Interviewer: The target is a HIT domain-containing protein, with this sequence: MKRLWAPWRGEYIRAASARCRAGEKQCLFCALRRSRDDETDLVLCRDELAFAVLNRFPYNNGHLMVAPNRHVAAYDRLRPAETAAIDALVQRAIRALRRDARPHGFNVGMNLGRVAGAGEDTHLHVHVVPRWNGDTNFMPALAGTKVMSEHLQETRRRLRPLMLEKTERRRPALPLKKEGLKGTGLKER

The starting binder is: QEPEVRVFTVDTREEAVAIIRKYDPDFNPELEFQFPNAKGLAVKWFEKDGKWKVILNGPKSAFRQ

Predicted complex (target, then binder):
């Protein structure tokens, strides 16, 4: 089979593309960026150049994505300010997820190119996936049910205020900078 | 968009990979972790008790060929 047919993409994108500019038609992330109903669409927060959204079909509970506001598919075509905005949101997402559910770790990354799992013309997005020991044999709670929609809404309600907190309230680790001065003479230059 | 989860239990690793590739032709079984594909399909798979389990989670459309 040489042709990939993606009906979910067509059906979902048609509803979303009614809100997209030309050139951004049929893009899920452009539609999510322009959503007027962040609660229904699971948008967590919006910064000047990037936004964060929960994955509706998560690998694990709390799986979210960070995307630039601009429709761009290539990571090496991001502007420096966009890269900084995405990175800041990823850091905020990691802190929010730690407070919400204390994961044991994270997978953070992107699919770039078809062989890595990206489609053609995919709007760039960074996945943030919380991980727990043994989670490979654990389904997301209530996946594939109507109750999953309620679960995602509740997850959004918990994470959104945590995503909006300022980082200065999270700087209690000043003593560790003193530890970095012992035996680090190589940095003195 | 309707969510869908499919679970398969098979005897061999090769059978598990074949099932996954039916829905994700570019699936790489040598990677420890893979993010969801372009259709939004998330994959968990593992060996337990001499069998292989495959758990696929995504929109219903991710399962159409």
């Amino acid at each position: 089979m040489k042709r990939l047919w993606a009906p979910w993409r067509g059906e979902y994108i048609r509803a979303a593309s009614a809100r997209c500019r030309a050139g951004e038609k049929q893009c899920l992330f452009c539609a999510l960026r322009r959503s007027r109903d962040d609660e229904t669409d699971l948008v967590l927060c919006r910064d000047e150049l990037a936004f964060a959204v929960l994955n509706r079909f998560p690998y694990n509970n709390g799986h979210l994505m960070v995307a630039p506001n601009r429709h761009v598919a290539a990571y090496d075509r991001l502007r420096p300010a966009e890269t900084a905005a995405i990175d800041a949101l990823v850091q905020r997402a990691i802190r929010a997820l730690r407070r919400d559910a204390r994961p044991h770790g994270f997978n953070v990354g992107m699919n770039l190119g078809r062989v890595a799992g990206a489609g053609e013309d995919t709007h760039l997005h960074v996945h943030v996936v919380p991980r727990w020991n043994g989670d490979t044999n654990f389904m997301p709670a209530l996946a594939g049910t109507k109750v999953m929609s309620e679960h995602l809404q509740e997850t959004r309600r918990r994470l959104r205020p945590l995503m909006l907190e300022k980082t200065e309230r999270r700087r209690p680790a000043l003593p560790l900078k003193k530890e970095g001065l012992k035996g680090t003479g190589l940095k003195e230059r | 968009q309707e969510p869908e989860v499919r679970v398969f239990t098979v005897d061999t690793r090769e059978e598990a990979v074949a099932i996954i590739r039916k829905y994700d032709p570019d699936f790489n079984p040598e990677l420890e972790f893979q993010f969801p594909n372009a259709k939004g399909l998330a994959v968990k798979w593992f060996e337990k008790d001499g069998k292989w389990k495959v758990i696929l989670n995504g929109p219903k459309s991710a399962f159409r060929q």

Designer: All structures and binding outcomes here are computed by a model, not measured.

Interviewer: The first mutant is Ala42→Gln, on the binder's second strand, where alanine rests against the target's Tyr59. What happens?

Designer: It is less likely to bind, by the model, so the starting design remains the reference. Glutamine still meets Tyr59, and binder Ile55 gains contact with target Pro140. The contacts don't explain the loss, though a long polar side chain may fit poorly beside that ring.

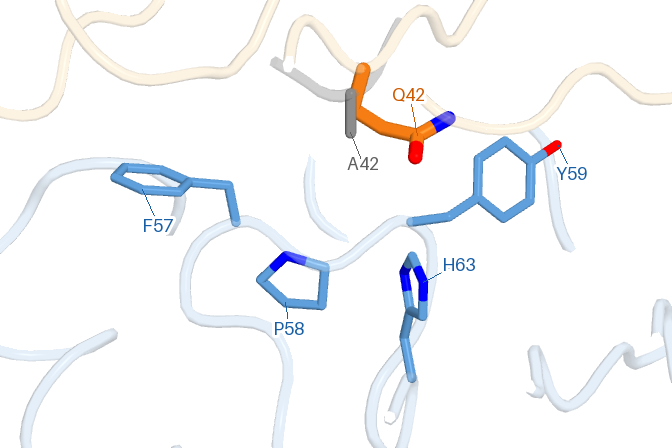
Ala42→Gln near target Pro58 and Tyr59, with the old side chain gray, the new one orange and target residues blue. Each close-up shows one of several predicted models, with close polar atoms joined by dashes; the discussion ignores those that don't recur across predictions.

Interviewer: What about Asn37→Val? This loop asparagine only grazes the target's Gly117.

Designer: The model rates it less likely to bind. Valine brushes target Asn111 and Gly117, but the binder repositions and its Ala38 loses a backbone hydrogen bond to Gly117. A branched side chain may disfavor the loop shape that bond needs.

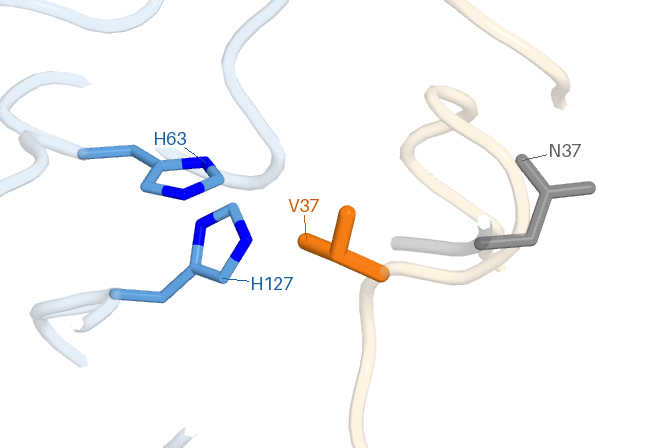
Asn37→Val near target His63 and His127, with the old binder overlaid on the new pose.

Interviewer: Next come Lys44→Asn and Phe46→Asn, on the second strand. The lysine lies against target Tyr59 and Phe138, and hydrogen-bonds to Asn60 and the backbones of Tyr59, Asp135 and Phe138. The phenylalanine rests on target Asn137.

Designer: This mutant is far less likely to bind, and the model cannot place it reliably. Asparagine is probably too short to reach the lysine's partners, but the lost aromatic ring could matter too.

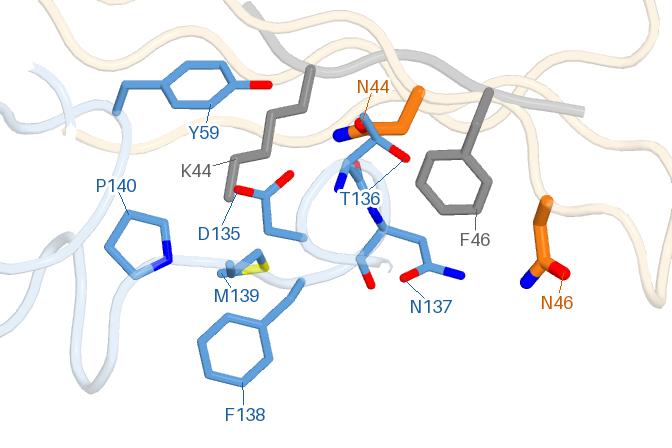
Lys44→Asn and Phe46→Asn, overlaid on the earlier pose near target Tyr59, Asp135, Asn137 and Phe138.

Interviewer: And Asn28→Asp, at a loop position with no consistent target contact?

Designer: By the model it is more likely to bind, and it becomes the reference. Aspartate makes no consistent contact either, so the interface offers no explanation. The negative charge might influence the binder's own loop.

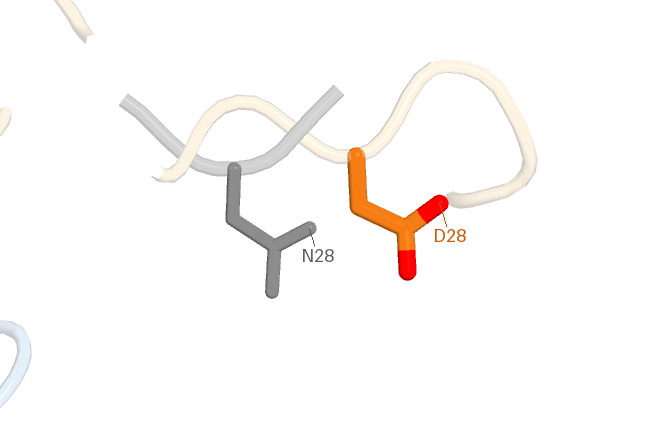
Asn28→Asp, with no target residue near enough to draw.

Interviewer: Now Glu2→Leu, Phe33→Asn and Ala42→Val together. Glu2 skims target Phe57, the loop residue Phe33 lies against target Tyr59, Asn107 and Val129, and Ala42 meets Tyr59.

Designer: Binding is predicted to be far less likely. Leu2 reaches target Thr145 and Val42 keeps Tyr59, but Asn33 gives up the ring's contacts and merely grazes target Asn111. The binder moves, and its Asn57 loses contact with target Phe57. I suspect the missing ring, although the mutations aren't separated.

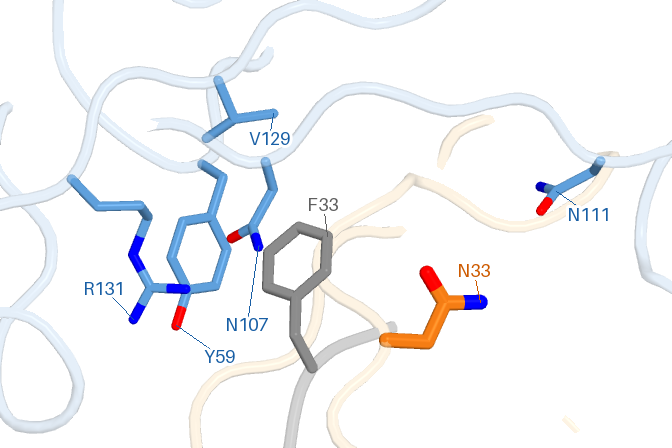
Phe33→Asn near target Tyr59, Asn107, Asn111 and Val129.

Interviewer: How about Glu4→Leu with Arg64→Ser? Both sit in loops near the binder's ends, and neither touches the target consistently.

Designer: The pair is more likely to bind, by the model, and both go into the reference. In an altered pose, Leu4 lightly touches target Phe57, while Ser64 has no regular partner. A nonpolar residue may suit that ring's surroundings, but so faint a contact explains little, and either mutation could be responsible.

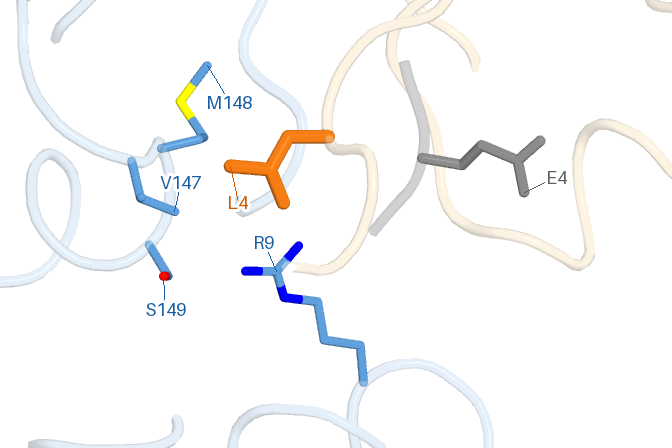
Glu4→Leu near target Arg9, Val147 and Met148, with the old binder overlaid on the new pose.

Interviewer: Take Lys44→Leu with Phe46→Gln. Here the lysine lies along target Tyr59 and Met139, bonding to Asn60 and the backbones of Asp135 and Phe138. Phe46 still rests on target Asn137.

Designer: The model finds this far less likely to bind and settles on no dependable arrangement. Leucine can mimic lysine's carbon chain but lacks its hydrogen-bonding amino group. That is a plausible cause, though again Phe46 changes too.

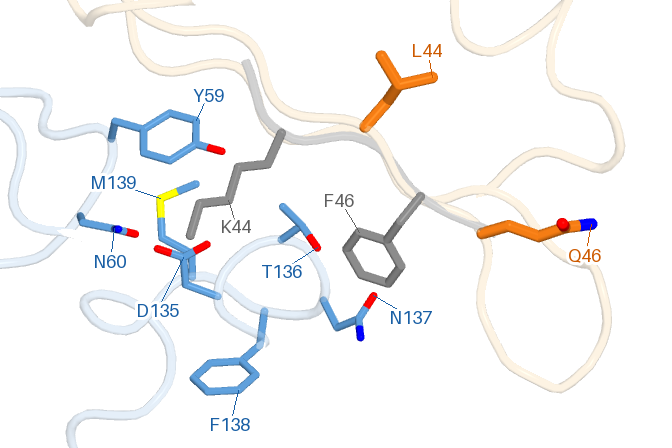
Lys44→Leu and Phe46→Gln, overlaid on the earlier pose near target Tyr59, Asn60, Asp135 and Asn137.

Interviewer: What of Glu2→Met with Phe35→Trp? Glu2 has no regular partner now, while the loop residue Phe35 sits on the target's strands at Asn107, Val108, Gly109, His127 and Val129.

Designer: It is far less likely to bind, according to the model. Met2 reaches target Thr145, and Trp35 keeps those strand contacts except Val129. As the binder resettles, its Phe46 gains target Thr136 and its Asn57 gains Pro140, but its Ala38 loses Ala118. Tryptophan may be too large for the site, though Met2 could contribute.

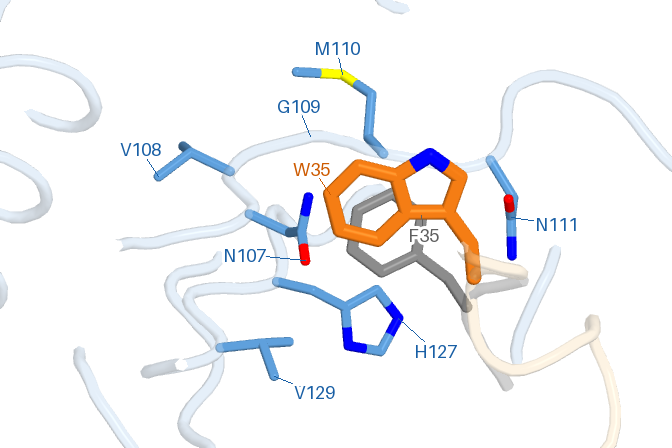
Phe35→Trp near target Asn107, Gly109, His127 and Val129.

Interviewer: Next is Ile55→Gln, on the third strand, where isoleucine contacts target Met139 and Leu142.

Designer: By the model it is about as likely to bind, and the reference stays. Glutamine only skims target Met139, Pro140 and Leu142. With the binder repositioned, its Phe46 gains target Thr136 and its Lys44 loses the bond to target Phe138. Close nonpolar contact here seems dispensable, or the changes offset each other.

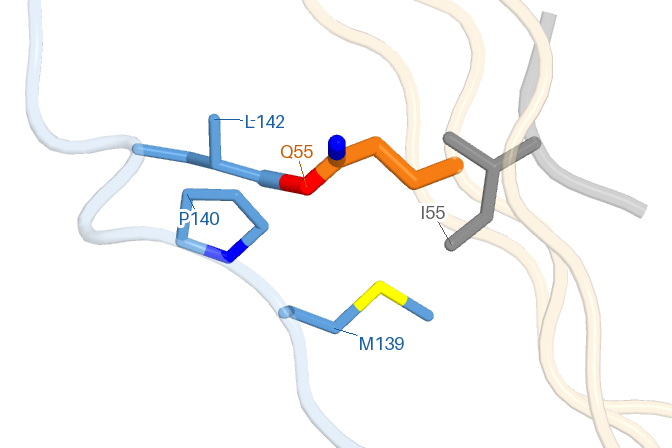
Ile55→Gln near target Met139, Pro140 and Leu142.

Interviewer: On the same strand, Asn57→Leu? The asparagine lies against target Phe57 and hydrogen-bonds to the backbone of target Pro58.

Designer: That one is less likely to bind in the model. The binder sits differently, with leucine against both target residues, but the hydrogen bond is gone. Added nonpolar contact apparently cannot replace it.

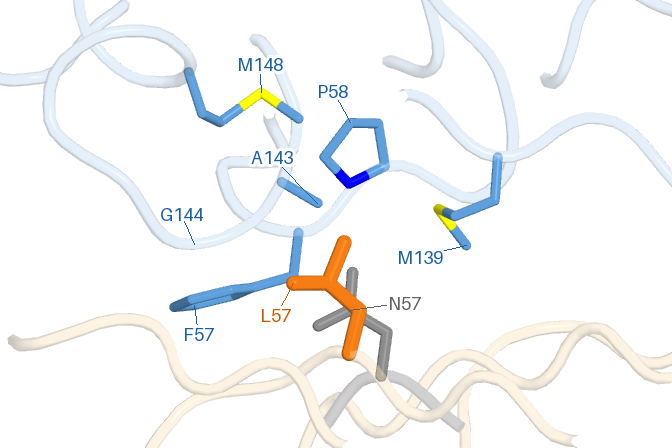
Asn57→Leu near target Phe57, Pro58 and Met139.

Interviewer: Now Asp26→Met, Phe27→Tyr and Ile55→Leu. In the binder's loop, Asp26 grazes target Arg114 and Phe27 has no consistent contact. Ile55 meets target Met139 and Leu142.

Designer: Together they make binding more likely, by the model, and all are carried into the reference. The pose adjusts, Met26 settles against target Val115, Tyr27 still lacks a partner, and Leu55 keeps Met139 but not Leu142. The new nonpolar contact with Val115 is an appealing explanation, but no mutant isolates it.

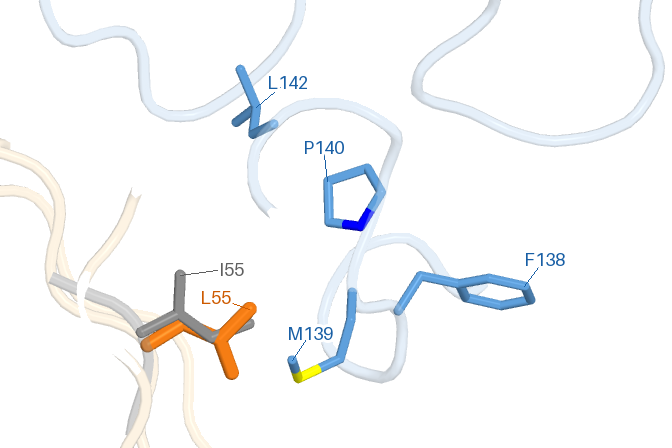
Ile55→Leu near target Met139, Pro140 and Leu142.

Interviewer: Then Met26→Leu, Phe46→Tyr and Asn57→Asp? Met26 touches target Val115, Phe46 touches target Asn137, and Asn57 meets target Phe57 while bonding to the Pro58 backbone.

Designer: The prediction is that it is far less likely to bind. In a changed pose, Leu26 leaves Val115 and just brushes target Arg114, while Tyr46 keeps Asn137. Asp57 contacts target Phe57 and Met139 but loses the bond. Unlike asparagine, charged aspartate cannot donate a hydrogen to a backbone carbonyl. That fits the leucine result at position 57, though the other mutations may share the blame.

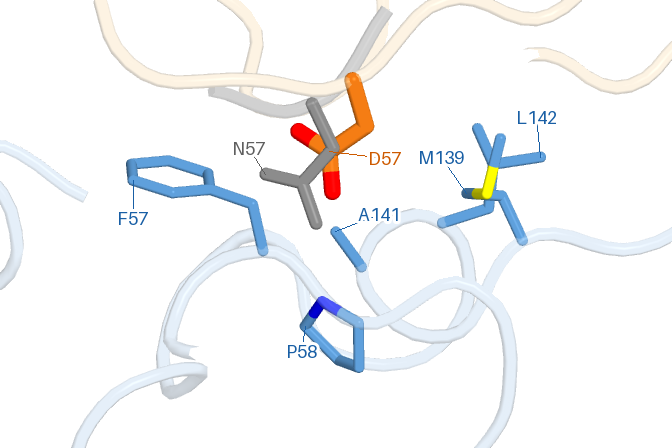
Asn57→Asp near target Phe57, Pro58 and Met139.

Interviewer: What about Gly40→Ser with Lys44→Tyr? The loop glycine skims target Phe57. The lysine lies along target Tyr59 and bonds to its backbone, to the Asp135 backbone and to Asn60.

Designer: The model makes it far less likely to bind. The binder shifts, Ser40 still skims Phe57, and Tyr44 lies against target Tyr59 and Met139 without any of the lysine's hydrogen bonds. Every mutant lacking Lys44 suffers heavily, which suggests those bonds matter, although each carries another mutation.

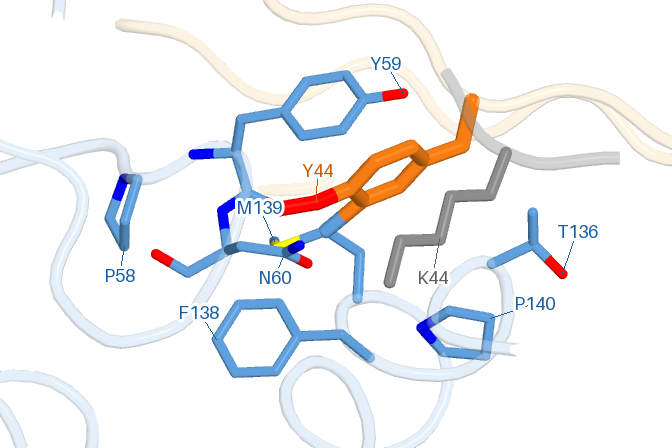
Lys44→Tyr near target Tyr59, Asn60, Phe138 and Met139.

Interviewer: Consider Phe33→Val with Ala42→Ser. Both original residues touch target Tyr59, and Phe33 also reaches Asn107 and Val129.

Designer: It is far less likely to bind, by the model, which gives no trustworthy placement. Valine is nonpolar but probably too small to span the ring's site. Serine also adds a polar group beside Tyr59, and the effects can't be separated.

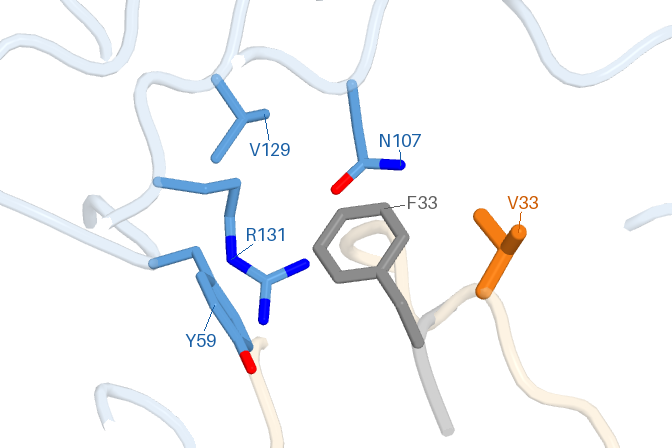
Phe33→Val, overlaid on the earlier pose near target Tyr59, Asn107 and Val129.

Interviewer: And Ala38→Gly, Val43→Thr and Gly58→Met? Ala38 touches target Ala118 and shares a backbone hydrogen bond with Gly117. Val43, on the second strand, grazes target Tyr59, and the loop residue Gly58 grazes target Phe57.

Designer: Binding becomes far less likely in the model. Gly38 loses both interactions and only brushes target Glu120, while Thr43 still grazes Tyr59. The binder moves, bringing its Met58, Leu41 and Pro59 against target Trp8, and its Pro36 trades close contact with target His127 for a backbone hydrogen bond. Glycine may loosen the loop, or methionine may pull the binder out of position.

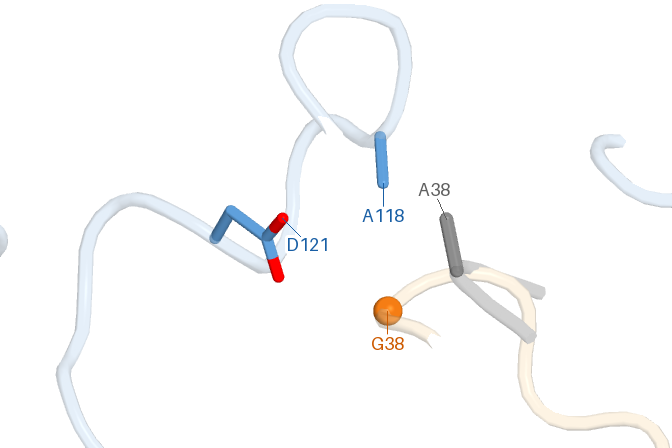
Ala38→Gly near target Ala118 and Asp121, with the old binder overlaid on the new pose.

Interviewer: What does Phe33→Met do alone, given the ring's contacts with target Tyr59, Asn107 and Val129?

Designer: The model judges it less likely to bind, even though methionine reaches the same residues. A flat, rigid ring probably fills the site better than a flexible chain, which also fits the asparagine and valine mutants.

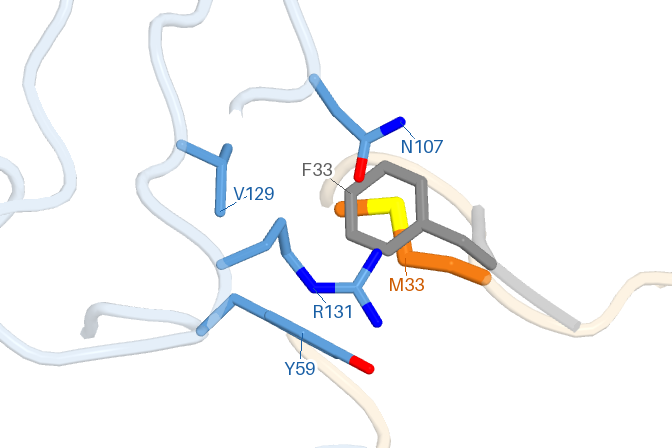
Phe33→Met near target Tyr59, Asn107, Val129 and Arg131.

Interviewer: How about Glu2→Asn with Ala42→Val? Glu2 has no consistent contact, and Ala42 rests on target Tyr59.

Designer: This pair is less likely to bind, by the model. Asn2 finds no partner and Val42 keeps Tyr59, so the contacts reveal no cause. Alongside the glutamine mutant, it hints that position 42 prefers alanine, though Asn2 may play a part.

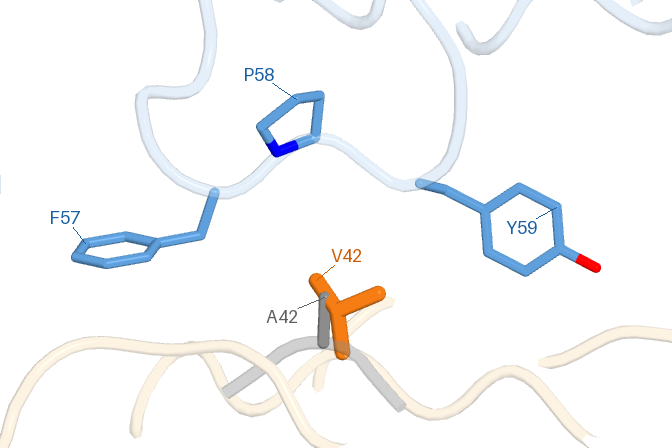
Ala42→Val near target Phe57, Pro58 and Tyr59.

Interviewer: Which design comes out best overall?

Designer: The reference carrying Glu4→Leu, Asp26→Met, Phe27→Tyr, Asn28→Asp, Ile55→Leu and Arg64→Ser. By the model it is far more likely to bind than the start, and its interface is confidently predicted.

Its sequence is: QEPLVRVFTVDTREEAVAIIRKYDPMYDPELEFQFPNAKGLAVKWFEKDGKWKVLLNGPKSAFSQ

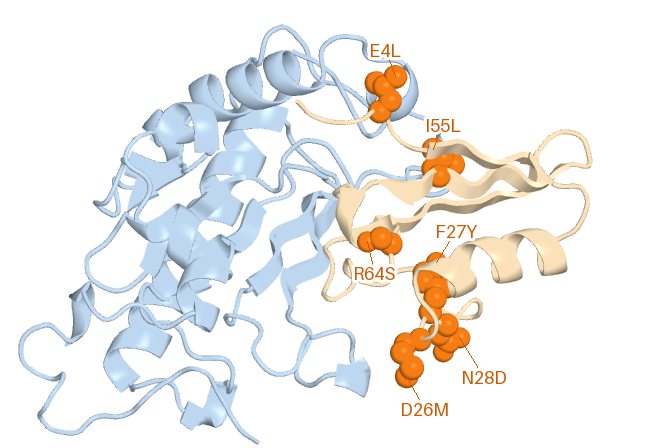
The final complex, with the target pale blue, the binder pale orange and side chains that differ from the start as orange spheres.

Interviewer: So what does this target want from a binder?

Designer: The predictions favor phenylalanine at binder position 33, against target Tyr59, Asn107 and Val129, and at 35, over the target's strands around Gly109 and His127. Binder Pro36 and Ala38 hold the adjoining loop through backbone hydrogen bonds to target Asn111 and Gly117.

They also favor side chains that donate hydrogen bonds: binder Lys44 reaching target Asn60 and the backbones of Tyr59 and Asp135, and binder Asn57 reaching the target's Pro58 backbone. Alanine suits binder position 42, and Phe46 covers target Asn137, though it is never tested alone. Position 55 is more tolerant. The predicted gains come at the margins, with Asp28 alone and with groups that include Leu4 and Met26, the latter against target Val115.

The predictions argue against replacing the ring at 33, removing the donor at 57, and putting valine at 37 or glutamine at 42. With less certainty, because other mutations come along, they also disfavor tryptophan at 35, glycine at 38 and losing Lys44.